Scientist: A tryptophan stands out at this site, next to a stretch of aliphatic side chains bordered by arginines. The target is a DUF4166 domain-containing protein from Actinomycetes, and the binder has 63 residues.

Target: MTYTVLSLRRAWSGLVPPAPEEVVGDLRASFVAPLRTVAPRGLGLIGLPRWYGKRFRREGASVTGVNLLRSPGHSTGGSTGELVETLPMQVQLGVSLADDLPALVVTYPKESPRPWPWVRDELRVLPDGTILGMTFVDLPGLRRTGGTPFLLTRT

Starting binder: MEIIPPPDYTPEDLALILWFSIQNGISPEVFEYFEKHFGGDEEKKRIIDEMKEIYEEYKKLEQ

Here is the predicted structure of the unmutated complex.
């Protein structure tokens, strides 16, 4: 089965969120066509260069997270395979900006560097168990658009 | 296209907005609008120009 940006956006409203505990661990991010080719460059400009994915942890009764970046490459650079934590995230059940149905919502603390306080990820589960994330910009005029899809898989 | 002036966005704010807009059917007029209002700032202009390049590449990939 091949996912595209369009097919994932069409599937969104039919999906249900994971429980917060179900995302605990390291999740590797990937993009689908046509985003796959341009996403590394676009994310780099926003402040997520070499984005690997997300790490979620149980924190008492709740779940929190961070983003993971790959270390720069080698030969004249750093080592490969090492992951760096950045941008702490808060996790809670909520409703999707796209359809007002339940989603697992991932947000950034107000203290985060701009533009991250306006970034909102929402998570639901695809039929094959892959986590579908949708990134929204929580600003007037933008919050009502379809999200930007990404996939999260357990490593 | 925009009737009201934009907020005083940082370069990173512009990058987020343009990146998101590209995937959601951005109009070329948004780039010209932001260049008009922010193009006098070198860092913001660089971001706008780089996002234009990404937009053009993304449009080719959609075909």
């Amino acid at each position: 089965m091949t996912y595209t940006v369009l097919s994932l956006r069409r599937a969104w409203s039919g999906l249900v969120p994971p429980a917060p505990e179900e995302v605990v661990g390291d999740l590797r991010a990937s993009f689908v066509a046509p985003l796959r080719t341009v996403a590394p460059r676009g994310l780099g400009l926003i402040g997520l260069p070499r984005w690997y994915g997300k790490r979620f942890r149980r924190e008492g009764a709740s779940v929190t997270g961070v983003n993971l970046l790959r270390s720069p490459g080698h030969s004249t650079g750093g080592s490969t395979g090492e992951l760096v934590e950045t941008l702490p995230m808060q996790v809670q059940l909520g409703v999707s900006l796209a359809d007002d149905l339940p989603a697992l919502v991932v947000t950034y603390p107000k203290e985060s560097p701009r533009p991250w306080p306006w970034v909102r990820d929402e998570l639901r589960v695809l039929p094959d168990g892959t986590i579908l994330g949708m990134t929204f910009v929580d600003l007037p005029g933008l919050r009502r658009t379809g999200g930007t899809p990404f996939l999260l898989t357990r490593t | 296209m925009e009737i009201i002036p934009p907020p005083d966005y940082t370069p990173e704010d512009l990058a987020l907005i343009l990146w998101f807009s590209i995937q959601n059917g951005i109009s070329p007029e948004v780039f010209e609008y932001f260049e008009k209002h922010f193009g006098g700032d070198e860092e913001k202009k660089r971001i706008i120009d780089e996002m234009k390049e990404i937009y053009e590449e993304y449009k080719k990939l959609e075909q």

How does the binder sit?

Colleague: All structures and binding outcomes here are computed, not measured. The binder's first helix runs from the target's Trp118 past Ile46 and Val137, the following loop meets Arg9, and its third helix covers the target from Pro34 to Leu45.

Scientist: Take the binder mutations p.Arg46Met and p.Glu50Gln. Arg46 grazes the target's Leu45, and Glu50 rests against it.

Colleague: The pair is predicted to be neutral, so the parent sequence stays. Met46 finds no lasting partner, while Gln50 keeps the Leu45 contact, which apparently needs no charge.

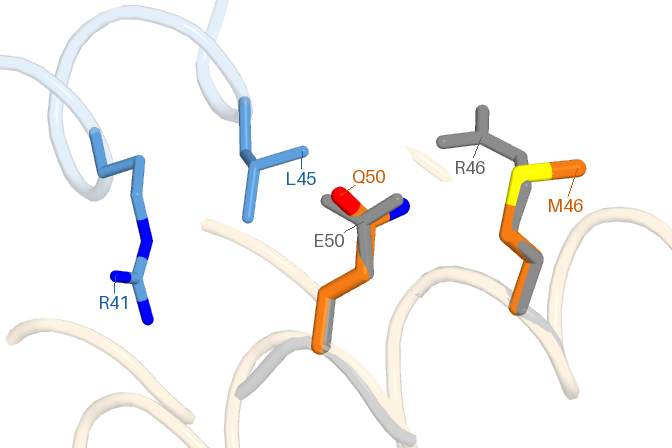
Mutations p.Arg46Met and p.Glu50Gln near Arg41 and Leu45, with old side chains gray, new ones orange and target residues blue. The close-ups each come from a single predicted structure, whose polar contacts are dashed; the text follows the consensus of the predictions, so the two can differ.

Scientist: What about p.Asp13Asn with p.Ile17Leu? Asp13 forms a salt bridge with the target's Arg114 and touches Trp118; Ile17 meets Leu139 and Leu142.

Colleague: The modelled interaction gets much weaker, and both are dropped. Asn13 touches only Pro115, and Leu17 only Leu142. Losing the salt bridge is a plausible cause, though the altered branching at 17 may contribute.

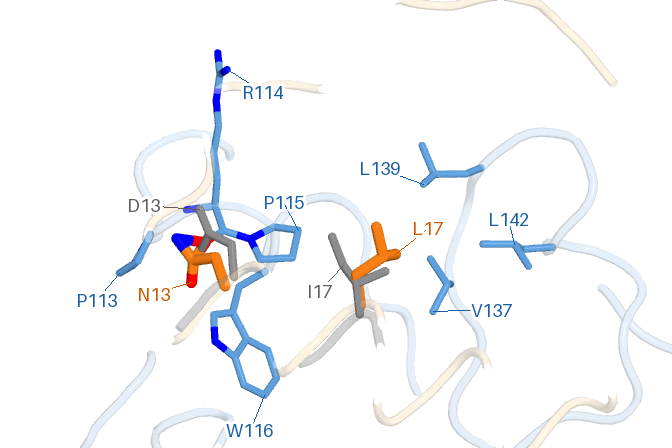
Mutations p.Asp13Asn and p.Ile17Leu near target Arg114, Pro115, Leu139 and Leu142, with the old binder overlaid on the new pose.

Scientist: And p.Glu12Ser with p.Phe20Tyr? Glu12 lies on the target's Pro115, and Phe20 on Phe136, Val137, Leu142 and Thr145.

Colleague: Predicted binding hardly moves, so neither stays. Ser12 still meets Pro115, and Tyr20 contacts Thr135, Val137 and Thr148. That patch seems to accept another aromatic ring.

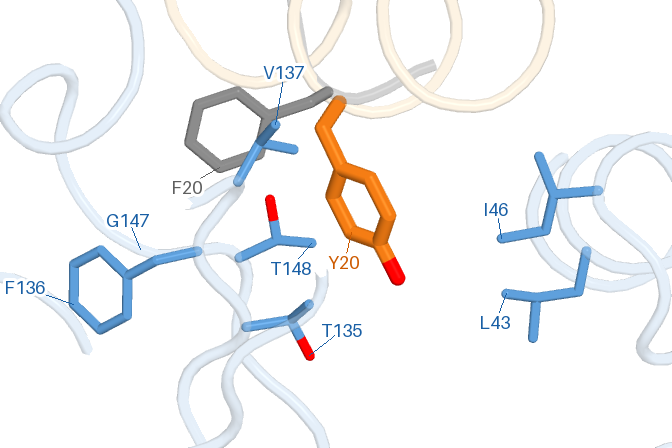
Mutation p.Phe20Tyr beside target Thr135, Val137 and Thr148.

Scientist: Suppose that same glutamate by Pro115 reverses its charge, with p.Glu12Lys.

Colleague: That is predicted to stabilize the complex, and it enters the parent sequence. Lys12 keeps the target's Pro115 and adds Ile46 and Gly47. Its long hydrocarbon stem probably helps it reach across this nonpolar surface.

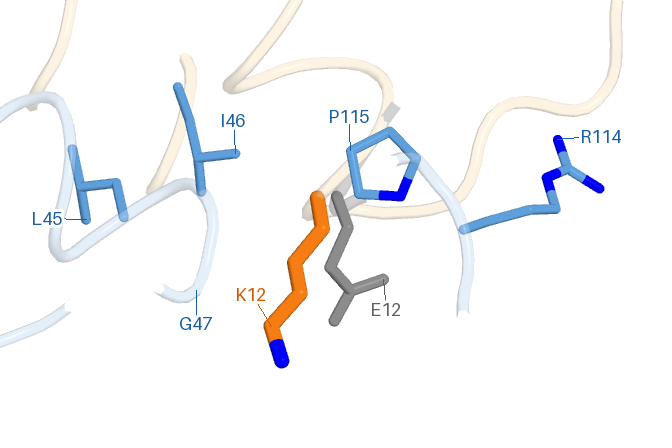
Mutation p.Glu12Lys with target Ile46, Gly47 and Pro115.

Scientist: How do p.Phe20Leu and p.Ile47Leu fare? Phe20 now sits on the target's Val137, and Ile47 on Leu45.

Colleague: Together they are predicted to be deleterious and are set aside. Leu20 touches Thr135, Val137 and Thr148, but Leu47 leaves Leu45. Either that loss or the missing flat ring could be responsible.

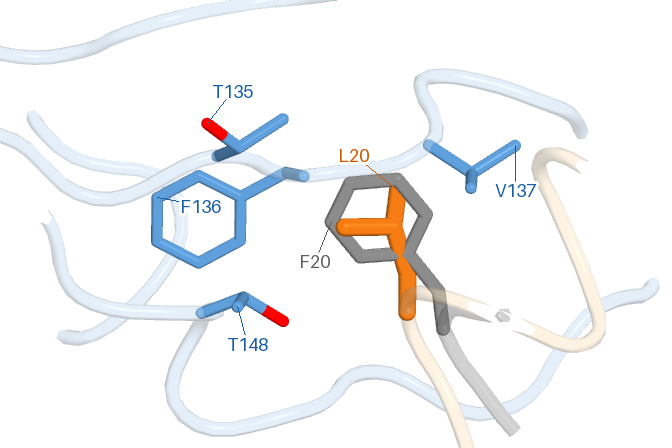
Mutation p.Phe20Leu facing target Thr135, Val137 and Thr148.

Scientist: Consider p.Lys12Arg with p.Met51Leu. Lys12 spans the target's Ile46, Gly47 and Pro115, while Met51 touches Leu45.

Colleague: The modelled interaction is about as strong, so the parent sequence stands. Both replacements keep those partners, as might be expected from similar side chains.

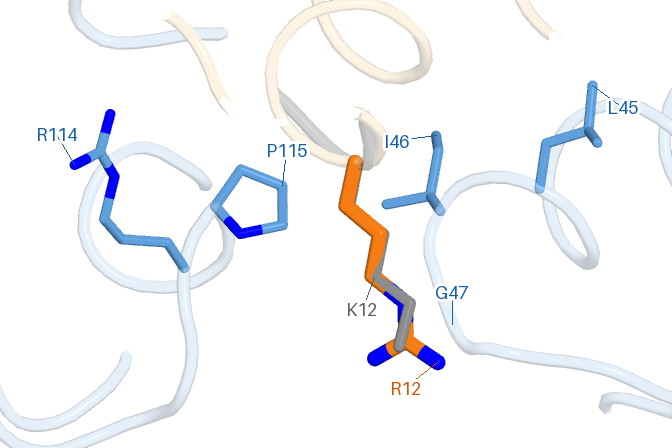
Mutation p.Lys12Arg near target Ile46, Gly47 and Pro115.

Scientist: In the loop, what of p.Gln23Asp with p.Asn24Gln? Both original residues hydrogen-bond to the target's Arg9, Gln23 through the backbone. Gln23 also touches Leu35 and bonds to Thr148; Asn24 touches Thr145.

Colleague: This design is predicted to be beneficial and becomes the parent sequence. Asp23 retains the glutamine's contacts and adds a salt bridge to Arg9, whereas Gln24 only brushes the target. The charge pair is the likely explanation, but neither mutation appears alone.

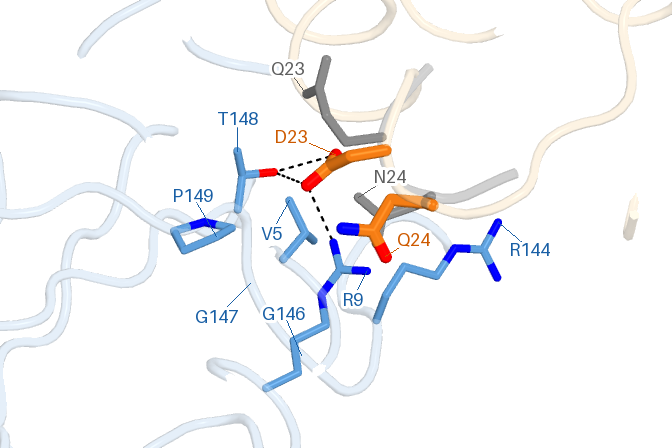
Mutations p.Gln23Asp and p.Asn24Gln near target Arg9, Gly146 and Thr148.

Scientist: Does p.Asp13Glu matter, given the aspartate's contacts with the target's Arg114 and Trp118?

Colleague: It is predicted to be neutral, and Asp13 remains. Glu13 keeps both partners, salt bridge included, and adds Pro115. Charge seems to matter more than length here.

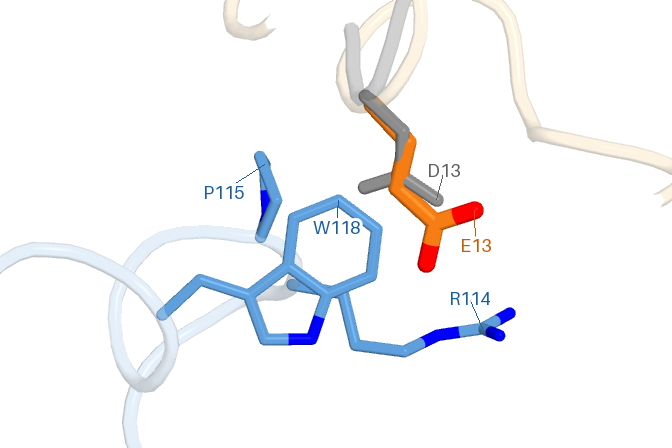
Mutation p.Asp13Glu with target Arg114, Pro115 and Trp118.

Scientist: Now p.Leu16Pro with p.Glu57Gln. Leu16 nestles among the target's Ile46, Pro115, Trp118, Val119 and Val137; Glu57 lies against Val38.

Colleague: They are predicted to destabilize the complex severely and are discarded. Gln57 still meets Val38, but Pro16 retains only Ile46 and Pro115. Proline is the likelier cause, since it fills less space and lacks the amide hydrogen a helix needs.

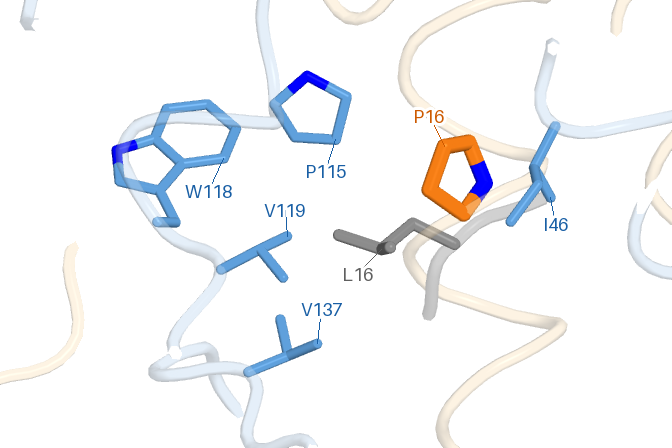
Mutation p.Leu16Pro amid target Ile46, Pro115, Trp118, Val119 and Val137.

Scientist: What does p.Ile3Val do, at a position with no lasting target contact?

Colleague: Computed binding is essentially unchanged, and it isn't kept. Val3 stays off the target too, which probably explains why.

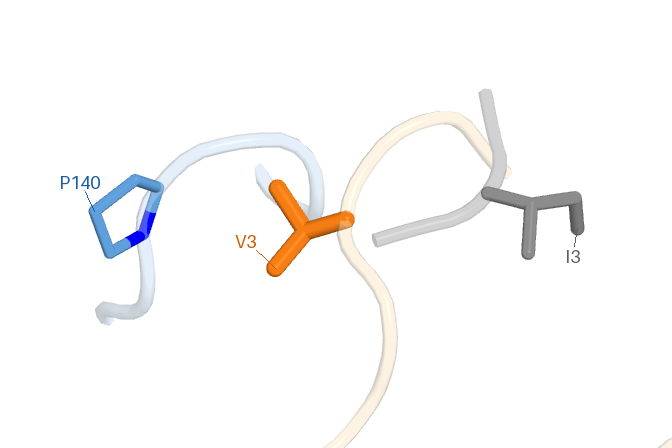
Mutation p.Ile3Val and target Pro140, with the old binder overlaid on the new pose.

Scientist: What if p.Asp13Glu accompanies p.Phe20His? Asp13 pairs with the target's Arg114, and Phe20 here contacts Ile46, Thr135, Val137 and Thr148.

Colleague: The predicted effect is neutral, leaving the parent sequence in place. Glu13 preserves the salt bridge, while His20 touches Val137 and hydrogen-bonds to Thr145. That bond may offset the reduced packing.

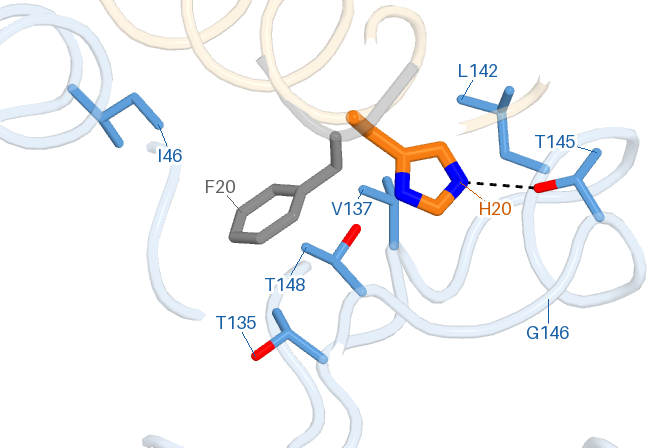
Mutation p.Phe20His near target Val137, Thr145 and Thr148.

Scientist: And p.Glu62Phe, where the glutamate just skims the target's Pro34?

Colleague: The modelled interaction gets weaker, so Glu62 stays. Phe62 does settle against Pro34, and the contacts don't explain the decline.

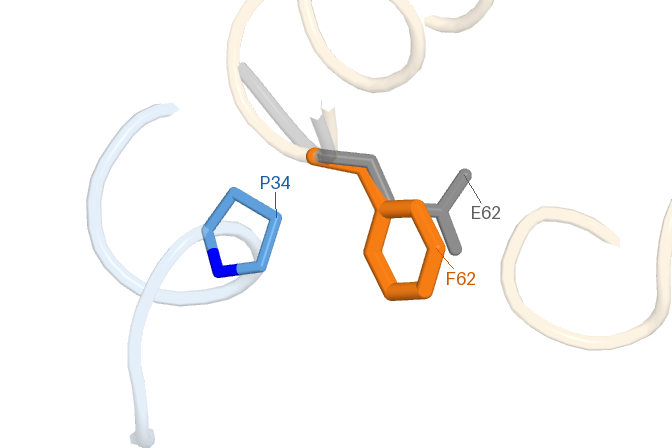
Mutation p.Glu62Phe beside target Pro34.

Scientist: How about p.Glu2Lys? Glu2 has no regular partner on the target.

Colleague: It is predicted to be neutral and isn't adopted. Lys2 has none either, so its charge presumably matters little.

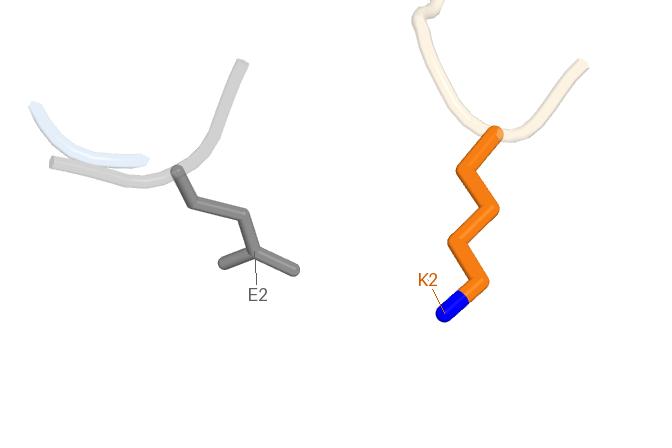
Mutation p.Glu2Lys, with the old binder overlaid on the new pose and no target residue near enough to draw.

Scientist: Tyr58 covers the target's Pro34 and Leu35. What happens with p.Tyr58Phe?

Colleague: Modelled binding holds steady, and the tyrosine is retained. Phe58 keeps both contacts and adds Val38, suggesting that the hydroxyl is dispensable.

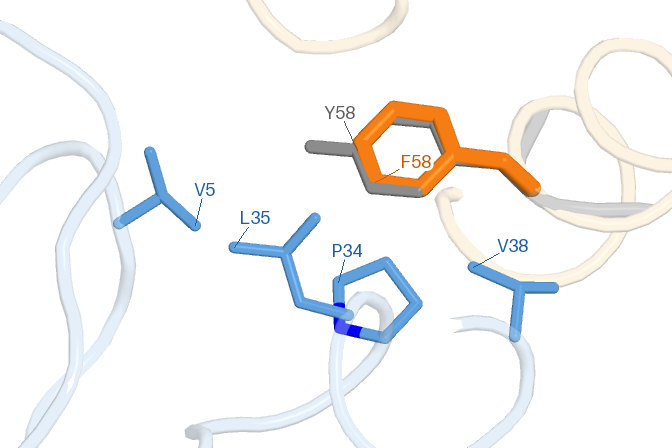
Mutation p.Tyr58Phe against target Pro34, Leu35 and Val38.

Scientist: And p.Lys12Arg alone, with Lys12 now on the target's Ile46 and Pro115?

Colleague: The prediction is neutral, so lysine stays. Arg12 keeps those, reaches Gly47 and hydrogen-bonds to the backbone of Leu45. Either long, basic side chain seems to serve.

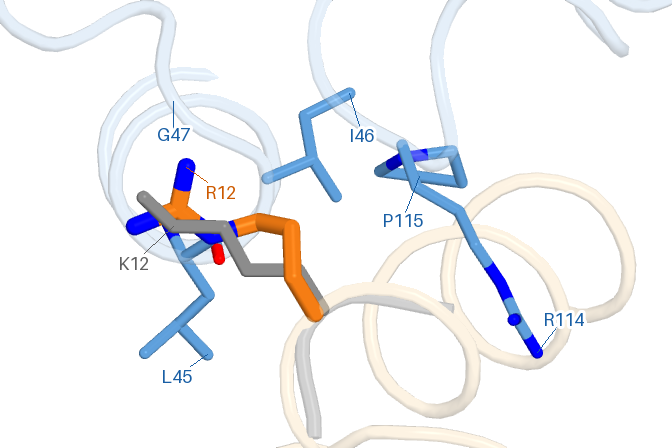
Mutation p.Lys12Arg near target Leu45, Ile46, Gly47 and Pro115.

Scientist: Leu61 touches the target's Pro34 and Thr37. What about p.Leu61Met?

Colleague: The complex is predicted to be about equally stable, and Leu61 remains. Met61 covers the same residues, evidently a fair hydrophobic substitute.

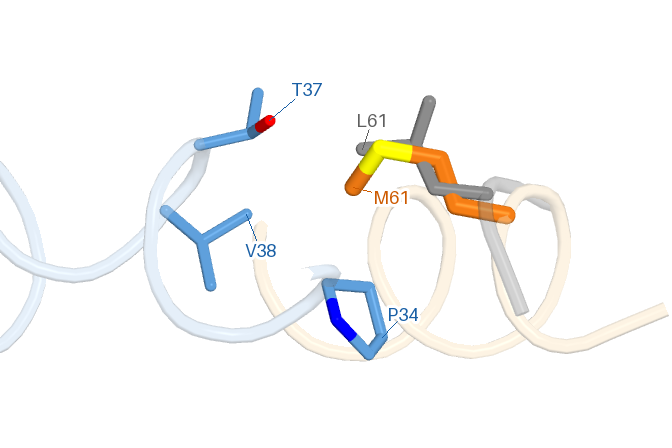
Mutation p.Leu61Met beside target Pro34 and Thr37.

Scientist: What comes of p.Glu57Asp, shortening the side chain that lies on the target's Val38?

Colleague: It is predicted to be neutral and is left out. Asp57 gives up Val38 and forms a salt bridge with Arg41, while the binder's Glu53 loses its own. The arginine seems simply to swap partners.

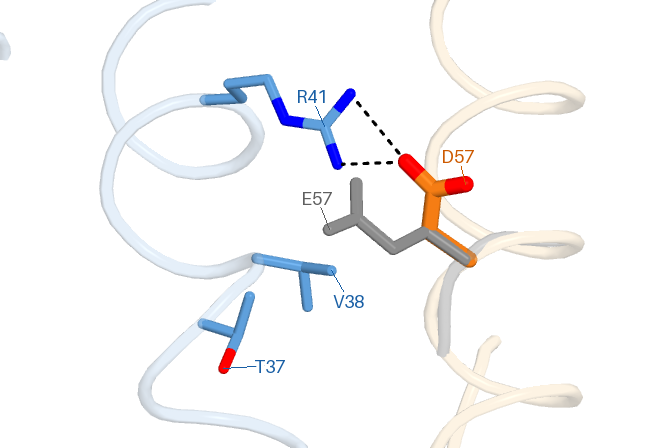
Mutation p.Glu57Asp near target Val38 and Arg41.

Scientist: Which design comes out best overall?

Colleague: The one carrying p.Glu12Lys, p.Gln23Asp and p.Asn24Gln. It is predicted to bind far more strongly than the starting binder, with a confidently modelled interface.

Final binder: MEIIPPPDYTPKDLALILWFSIDQGISPEVFEYFEKHFGGDEEKKRIIDEMKEIYEEYKKLEQ

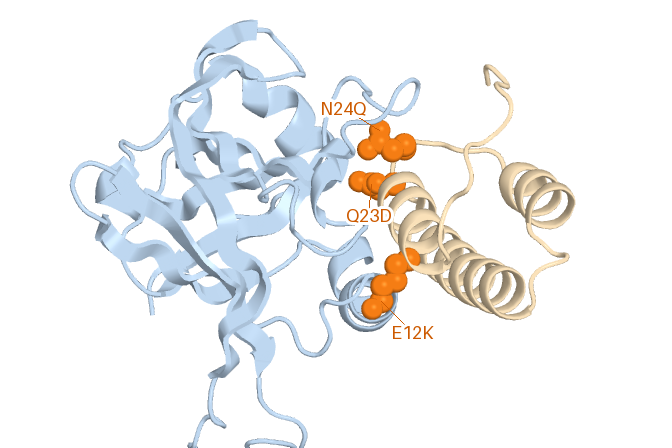
The final complex, with the target pale blue, the binder pale orange and side chains differing from the start as orange spheres.

Scientist: So what does this target want from a binder?

Colleague: The predictions favor a hydrophobic center flanked by acids. The binder's Leu16 sits among the target's Ile46, Trp118 and Val137, and Trp19, never varied, lies along Leu35 to Ile46. An aromatic ring suits position 20, while Ile54, Tyr58 and Leu61 cover the target's helix around Pro34 and Val38. At the edges, they favor Asp or Glu at 13 for the target's Arg114, Asp23 for Arg9 with Gln24 alongside, and Lys or Arg at 12 beside Ile46 and Pro115.

They disfavor phenylalanine at 62. They also argue against proline at 16, losing the charge at 13 and leucine at 20, though each of those comes paired with another mutation. Extra contacts alone do not guarantee stronger predicted binding.